The target is the protease inhibitor Inh from Comamonadaceae.

Target sequence: MIAKTRLTMLAACAILSVATSAVAQEQAWTGEQIKAAWVGKKVFGRSATGGLIDFHMRADGTATVATGNLVDSGTWRAIEAGYCATWKKIRAGEERCFKVVNRNGKVLVLNPDGAIGTEILNVVD

Starting nanobody, numbered sequentially along the chain: QVQLQESGGGLVQAGGSLRLSCAASGTILSLRVIGWYRQAPGKEREFVAAIFPNGNTDYADSVKGRFTISRDNAKNTVYLQMNSLKPEDTAVYYCAVYDLRRRDEPTRIYWGQGTQVTVSS

Here is the predicted structure of the unmutated complex.
């Protein structure tokens, strides 16, 4: 009586207790995913301040960016969970590092404080 | 010498519709990223819509569901269909072409002269 009843009750409780532990969580792209998706291509986005921008990351670590009001050049590097960029004009040459996430069907570049900096719209060869 | 000519602007009552055209010479629009921008008096130029070579589109939140960007490759022309117009849509509308040429050069952006859209209440 006791051993069979306990085993049955434990099996039922174990099944019920495994029901829901998953919570959907946002994942940042790895540097390898960023390289595979963007290197050698024009990446178009819409900045948080408005306007269409495009940037071009090269395999040699150089980069360009263009917007309606500004053309700039600089360097970039992949990191484990994101990338860093340094522009000659933008932010007076200060390096800044970003995460890239999928959120609600969009690809977003997040500023270091987590605010949306750029929504990626398309990647053009 | 890329040349862009917008047309189709005018005066329309609120709730009405207009179709803007951007005809291009000196570039092939199907190979480019094309955008519509607008500038109201006293405001900065703002993004309205874009169409990409692969046919994907994007819109500013303020115009989603009311405006449609499209392309006619045979005519080398891009359109902006504007429905359910509001007084807040009053602006000069500009076509922009993102010339993706390169070998180590940044994308060049070419602008049209603009066409006035006025929406009366």
């Amino acid at each position: 009586m006791i051993a069979k009843t306990r085993l049955t009750m434990l099996a039922a409780c174990a099944i019920l207790s495994v029901a829901t532990s998953a919570v959907a969580q946002e994942q940042a792209w790895t540097g390898e995913q960023i390289k595979a998706a963007w290197v050698g291509k024009k990446v178009f986005g819409r900045s948080a301040t408005g306007g269409l921008i495009d940037f071009h990351m090269r395999a040699d670590g150089t980069a360009t960016v263009a917007t309606g009001n500004l053309v700039d050049s600089g360097t970039w590097r992949a990191i484990e969970a994101g990338y860093c960029a340094t522009w000659k004009k933008i932010r007076a040459g200060e390096e800044r590092c970003f995460k890239v996430v999928n959120r609600n069907g969009k690809v977003l570049v997040l500023n270091p404080d987590g605010a949306i900096g750029t929504e990626i719209l398309n990647v053009v060869d | 010498q890329v040349q862009l000519q917008e047309s189709g602007g005018g005066l329309v009552q609120a709730g009405g519709s207009l179709r803007l055209s951007c005809a291009a010479s000196g570039t092939i629009l199907s190979l480019r990223v094309i955008g519509w921008y607008r500038q109201a008096p006293g405001k900065e130029r703002e993004f309205v819509a874009a169409i990409f070579p692969n046919g994907n589109t994007d819109y500013a939140d303020s115009v989603k569901g009311r405006f449609t960007i499209s392309r006619d490759n045979a005519k080398n022309t891009v359109y902006l269909q504007m429905n359910s117009l509001k007084p807040e849509d009053t602006a000069v509308y500009y076509c922009a072409v993102y010339d993706l040429r390169r070998r180590d050069e940044p994308t060049r952006i070419y602008w049209g002269q603009g066409t006035q859209v006025t929406v009366s209440s």

All structures and binding effects here are computed predictions, not experimental measurements.

## Candidate 1

What's the verdict on changing the binder's asparagine 56 to lysine, arginine 102 to glycine and isoleucine 109 to leucine?

Prediction: Neutral, with binding about unchanged. In CDR2, Lys56 trades a glancing contact with target Asn122 for a hydrogen bond to the backbone of target Leu121. In CDR3, position 102 still only grazes target Lys42, while Leu109 keeps target Gly68 but loses Thr67. The starting design stays.

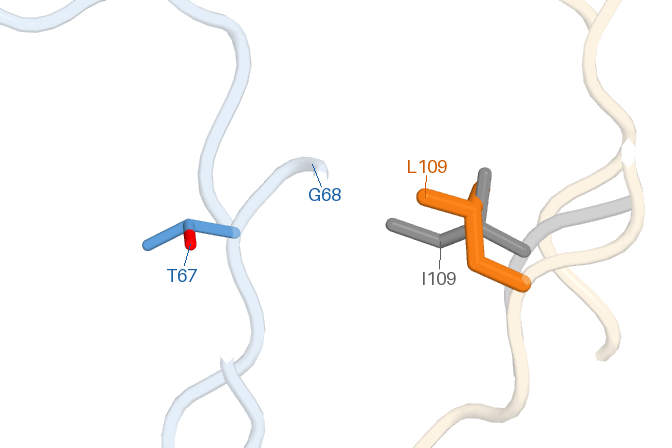
Isoleucine 109 to leucine near target Thr67 and Gly68, with the old side chain gray, the new one orange and target residues blue. Throughout, dashed lines are the polar contacts of just the one model drawn; some don't hold up in repeat predictions, and the text doesn't count them.

## Candidate 2

Is binding preserved, improved or reduced by changing valine 33 to tyrosine?

Prediction: Reduced. Val33 in CDR1 rests against target Phe44, and the tyrosine variant cannot be placed reliably. A small hydrophobic side chain may suit this spot better than a bulky ring. Valine stays.

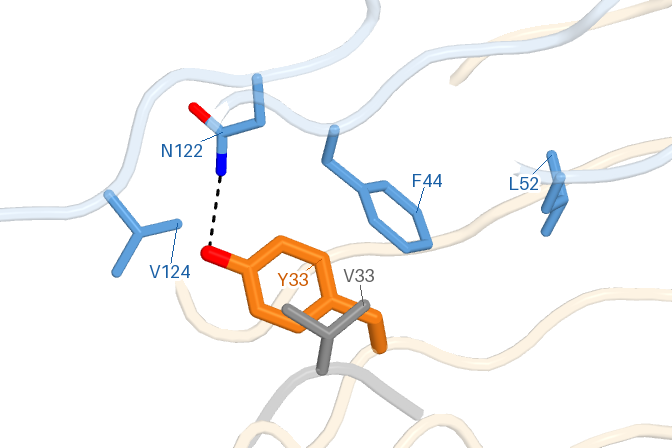
Valine 33 to tyrosine, with target Phe44, Leu52, Asn122 and Val124.

## Candidate 3

How does binding respond to asparagine 54 to aspartate, tyrosine 98 to tryptophan and proline 106 to alanine?

Prediction: It stays much as is. Asp54 in CDR2 preserves the hydrogen bond to target Asn122. In CDR3, Trp98 still covers target Phe44 and Leu52 and adds Asp54, but loses the tyrosine's hydrogen bond to the Leu52 backbone. The smaller Ala106 keeps target Thr64 but not Val71. Gains and losses may cancel, and nothing carries forward.

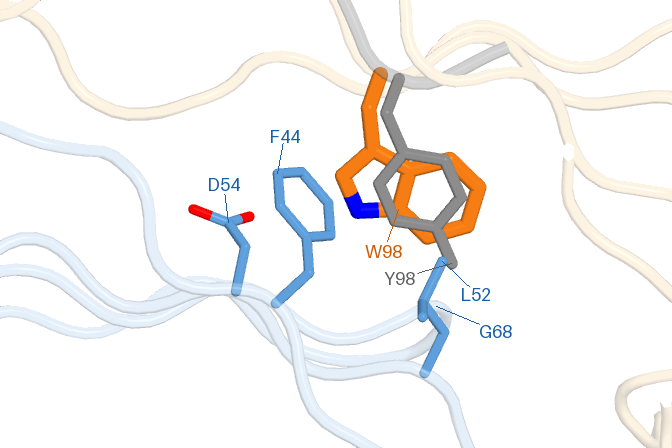
Tyrosine 98 to tryptophan, with target Phe44, Leu52, Asp54 and Gly68.

## Candidate 4

What's the verdict on asparagine 56 to serine, aspartate 58 to glutamine and tyrosine 98 to methionine?

Prediction: Strongly unfavourable, with much weaker binding. No dependable pose emerges. Binder Asn56 contributed little contact, but Asp58 in CDR2 formed a salt bridge with target Arg46, and Tyr98 lay against target Phe44 and Leu52. Losing that aromatic ring is a plausible cause, though it is not tested alone. The starting design remains.

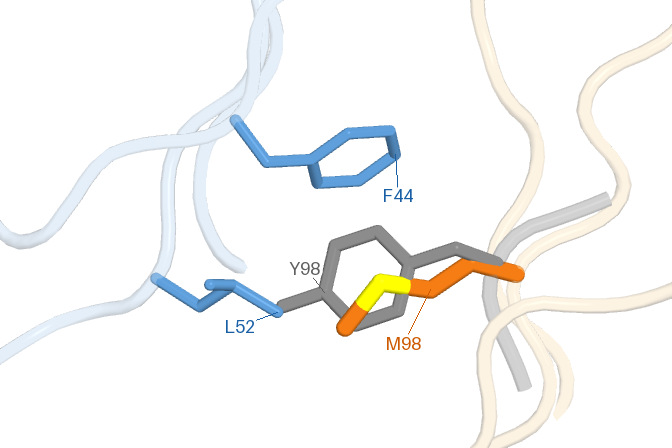
Tyrosine 98 to methionine, with target Phe44 and Leu52.

## Candidate 5

Is binding preserved, improved or reduced following tyrosine 59 to threonine, leucine 100 to isoleucine and threonine 107 to tyrosine?

Prediction: Greatly reduced. The variant's placement is uncertain. Tyr59 in CDR2 only brushed target Arg46. In CDR3, Leu100 sat against target Phe44 and Val124, and Thr107 hydrogen-bonded to target Lys42 and Asp54. Different branching at 100 or a large ring at 107 could spoil that fit. None is kept.

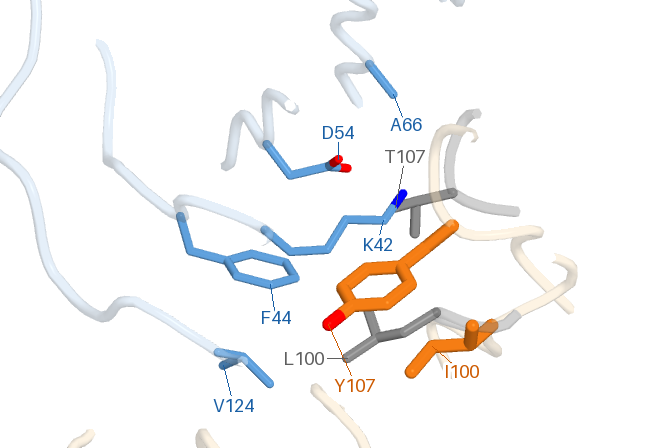
Threonine 107 to tyrosine and leucine 100 to isoleucine, with target Lys42, Phe44, Asp54 and Val124.

## Candidate 6

How does glutamate 105 to aspartate change binding?

Prediction: It boosts binding. Glu105 in CDR3 only skimmed target Lys42 and Arg58, whereas Asp105 hydrogen-bonds to Lys42 through its own backbone. The shorter side chain keeps the charge and may let the loop settle better, although binder Ile109 loses its packing on target Thr67. This becomes the best design so far.

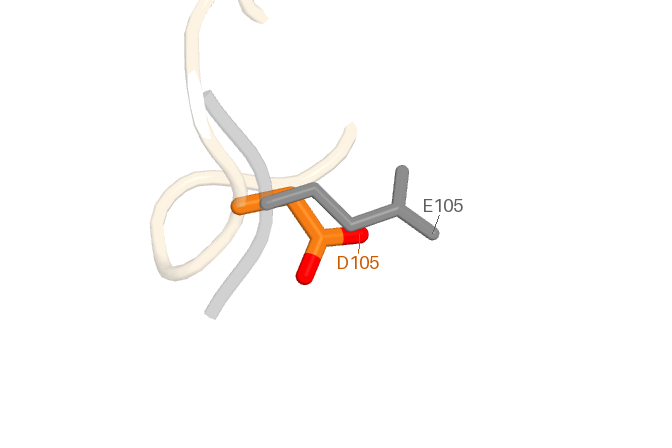
Glutamate 105 to aspartate, with no target residue close enough to be drawn.

## Candidate 7

What's the verdict on isoleucine 28 to proline, asparagine 56 to leucine and aspartate 58 to valine?

Prediction: Favourable, as binding improves. Position 28 in CDR1 makes no lasting target contact either way, and Leu56 lightly touches target Leu121 and Asn122. Val58 still packs against Leu121, giving up the salt bridge to target Arg46 but also a possible repulsion from Glu119. Greasier side chains may suit this patch.

The framework's contacts shift too: binder Tyr37 swaps its hydrogen bond to target Leu52 for packing on Gly68, and the backbone of binder Arg45 bonds to target Asn69. Credit cannot be divided, and all three substitutions join the best design so far.

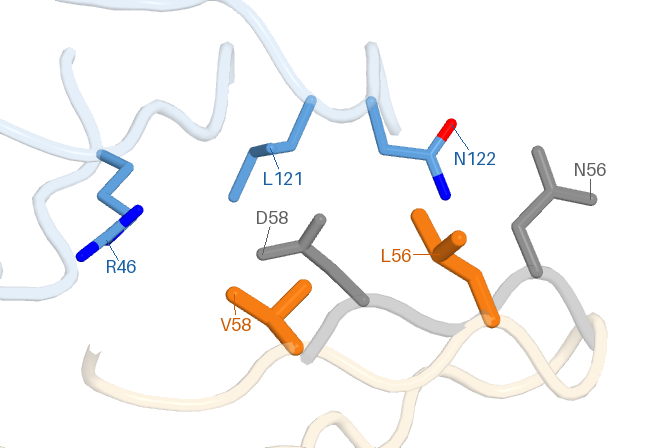
Aspartate 58 to valine and asparagine 56 to leucine, with target Arg46, Leu121 and Asn122.

## Candidate 8

Is binding preserved, improved or reduced following arginine 32 to asparagine, isoleucine 34 to threonine and tyrosine 98 to tryptophan?

Prediction: Improved. Positions 32 and 34 in CDR1 make no persistent target contact before or after. Trp98 covers target Phe44 and Leu52 as tyrosine did, while binder Phe52 gains packing on target Leu52 and Leu121. The substitutions may seat the hydrophobic centre better, but tryptophan also appeared in the neutral candidate 3 and cannot be credited alone. All three carry forward.

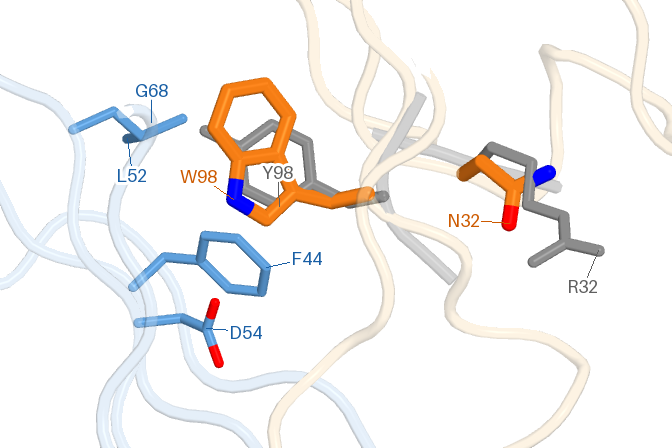
Tyrosine 98 to tryptophan and arginine 32 to asparagine, with target Phe44, Leu52, Asp54 and Gly68.

## Candidate 9

How does binding respond to asparagine 32 to arginine, arginine 102 to glycine and aspartate 105 to glutamate?

Prediction: It erodes. Neither position 32 nor 102 holds a steady contact. In the best design so far, Asp105 hydrogen-bonds to target His56 and Thr64 and forms a salt bridge with Arg58. The longer Glu105 merely grazes this area, suggesting, with candidate 6, that reach matters as well as charge. The substitutions are dropped.

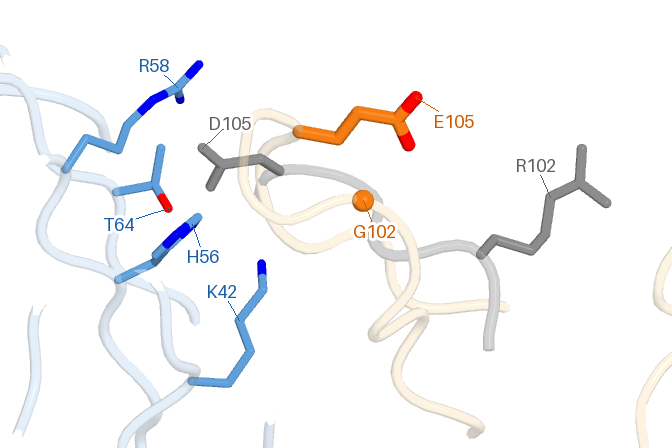
Aspartate 105 to glutamate and arginine 102 to glycine, with target Lys42, His56, Arg58 and Thr64.

## Candidate 10

What's the verdict on phenylalanine 52 to glycine?

Prediction: Strongly unfavourable, with far weaker binding. Phe52 in CDR2 spans target Phe44, Leu52, Leu121 and Asn122. Glycine has no side chain to cover this largely hydrophobic surface, and no reliable pose remains. This lone substitution points to Phe52 as an anchor, and phenylalanine stays.

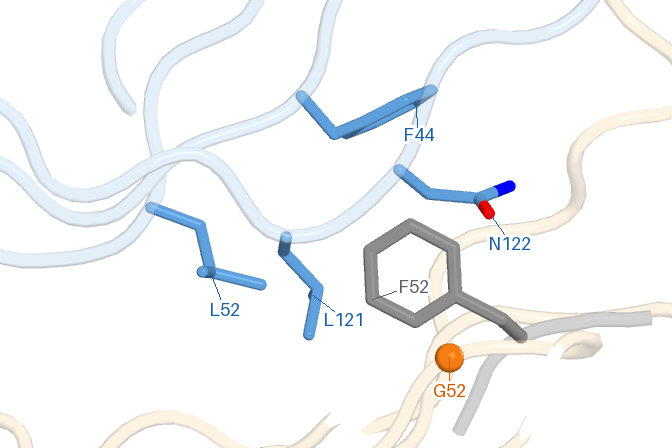
Phenylalanine 52 to glycine, with target Phe44, Leu52, Leu121 and Asn122.

## Candidate 11

Is binding preserved, improved or reduced following phenylalanine 52 to asparagine, leucine 100 to arginine and arginine 103 to proline?

Prediction: Greatly reduced. The complex cannot be modelled with confidence. Binder Phe52 and Leu100 both packed against target Phe44, which probably suits neither a polar amide nor a charged group. Arg103 in CDR3 only brushed target Gly40 and Asp125, though proline could alter the loop. None is kept.

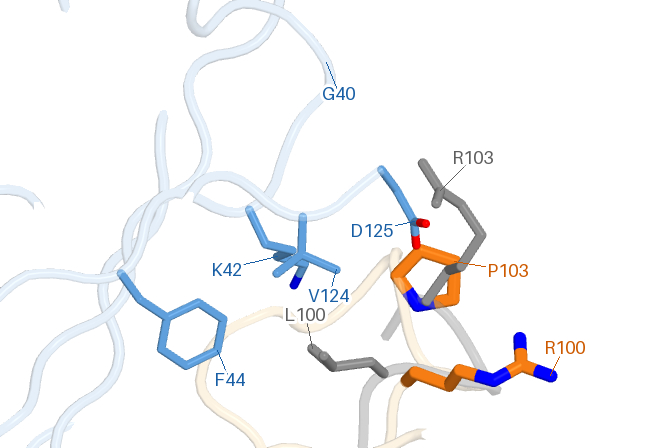
Leucine 100 to arginine and arginine 103 to proline, laid onto the earlier design's pose, with target Gly40, Phe44, Val124 and Asp125.

## Candidate 12

What do tyrosine 59 to proline, proline 106 to threonine and isoleucine 109 to phenylalanine do to binding?

Prediction: They erode it. Pro59 retains the backbone hydrogen bond to target Arg46, Thr106 still meets target Thr64 and Val71, and Phe109 packs more fully along target Ala66 to Gly68. These contacts do not explain the decline. Elsewhere, binder Phe52 and Leu56 slip off target Leu121, which may contribute. The best design so far stands.

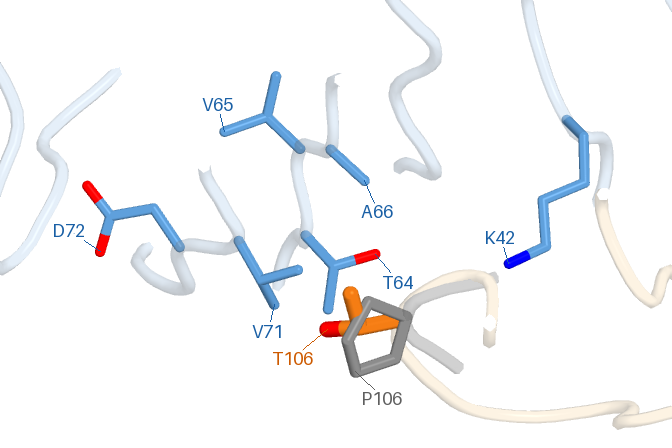
Proline 106 to threonine, with target Thr64, Ala66 and Val71.

## Candidate 13

What's the verdict on leucine 56 to phenylalanine, aspartate 105 to serine and isoleucine 109 to arginine?

Prediction: Unfavourable, with weaker binding. Phe56 adds packing on target Asn122. Arg109 gains a salt bridge with target Asp54 and hydrogen bonds to the target backbone at Leu52, Ala66 and Gly68. However, Ser105 loses the aspartate's links to target His56, Arg58 and Thr64, and binder Tyr37 and Arg45 lose their hold around target Gly68. These losses seem to outweigh the gains, and nothing carries forward.

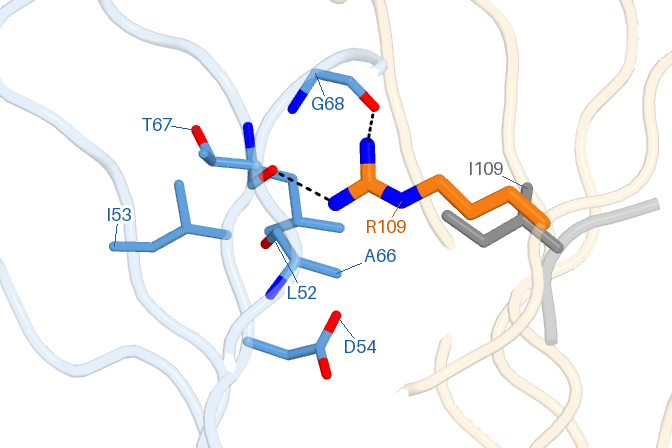
Isoleucine 109 to arginine, with target Leu52, Asp54, Ala66, Thr67 and Gly68.

## Candidate 14

Is binding preserved, improved or reduced following phenylalanine 52 to tyrosine, tryptophan 98 to alanine and threonine 107 to histidine?

Prediction: Greatly reduced. No trustworthy pose is found. Tyr52 brings a hydroxyl to a hydrophobic contact, Ala98 removes the ring covering target Phe44 and Leu52, and His107 replaces the small partner of target Lys42 and Asp54. Any of these could be responsible, and all are discarded.

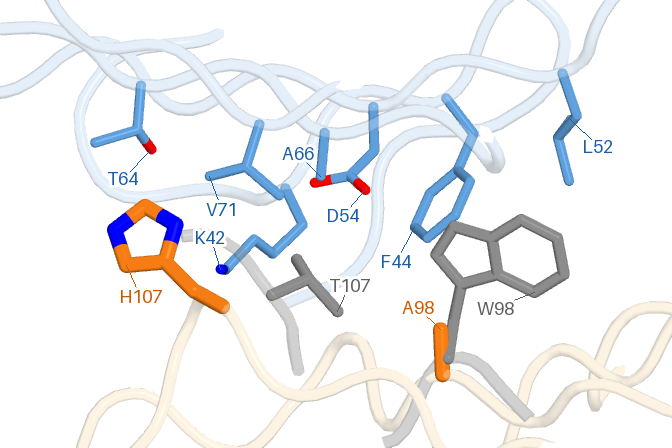
Threonine 107 to histidine and tryptophan 98 to alanine, laid onto the earlier design's pose, with target Lys42, Phe44, Leu52 and Asp54.

## Candidate 15

How does binding respond to valine 33 to tyrosine, arginine 103 to isoleucine and aspartate 105 to alanine?

Prediction: It erodes sharply. Tyr33 now finds a place against target Phe44 and Leu52, and Ile103 packs on target Lys41 and Lys42. Yet Ala105 cannot make the aspartate's polar bonds to target His56, Arg58 and Thr64, and binder Arg45 lets go of target Gly68 and Asn69. Added packing apparently fails to compensate, and Tyr33 also fared poorly alone. None is kept.

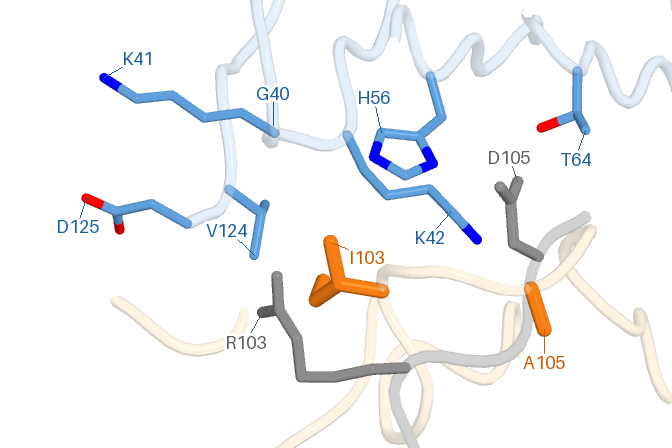
Arginine 103 to isoleucine and aspartate 105 to alanine, with target Lys41, Lys42, His56 and Thr64.

## The best design and what the target wants

Candidate 8 is the best overall and is predicted to bind far better than the start. It carries Pro28, Asn32, Thr34, Leu56, Val58, Trp98 and Asp105.

Final sequence: QVQLQESGGGLVQAGGSLRLSCAASGTPLSLNVTGWYRQAPGKEREFVAAIFPNGLTVYADSVKGRFTISRDNAKNTVYLQMNSLKPEDTAVYYCAVWDLRRRDDPTRIYWGQGTQVTVSS

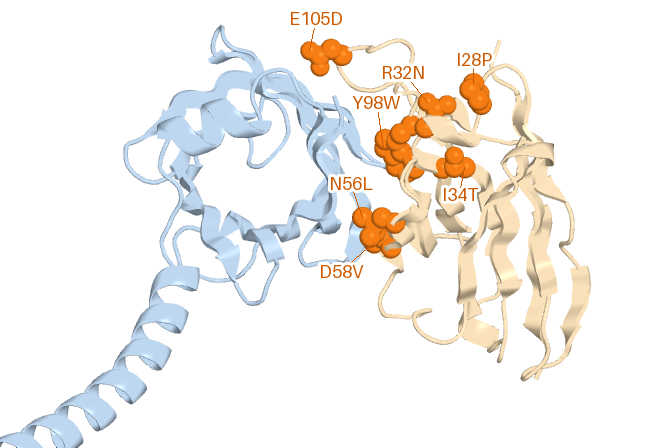
The final complex, with the target pale blue, the binder pale orange and side chains that differ from the start as orange spheres.

The predictions favor a hydrophobic centre over target Phe44, Leu52, Leu121 and Val124: compact Val33, aromatic Phe52, tryptophan or tyrosine at 98, and Leu100. Leu56 and Val58 extend it over target Leu121, though their benefit is seen only in combination.

Alongside, they favor short polar side chains in CDR3: Asp105 for target His56, Arg58 and Thr64, and Thr107 for target Lys42 and Asp54. Binder Pro106 rests on target Thr64 and Val71, while framework Tyr37 and Arg45 hold the target's Gly68 loop.

The clearest things to avoid are removing the ring at 52, putting tyrosine at 33 and lengthening Asp105. Grouped substitutions also warn against losing the ring at 98 or the charge at 105, replacing Leu100 and enlarging Thr107. Extra contacts at 103 or 109 bring no predicted gain in designs that give up established ones.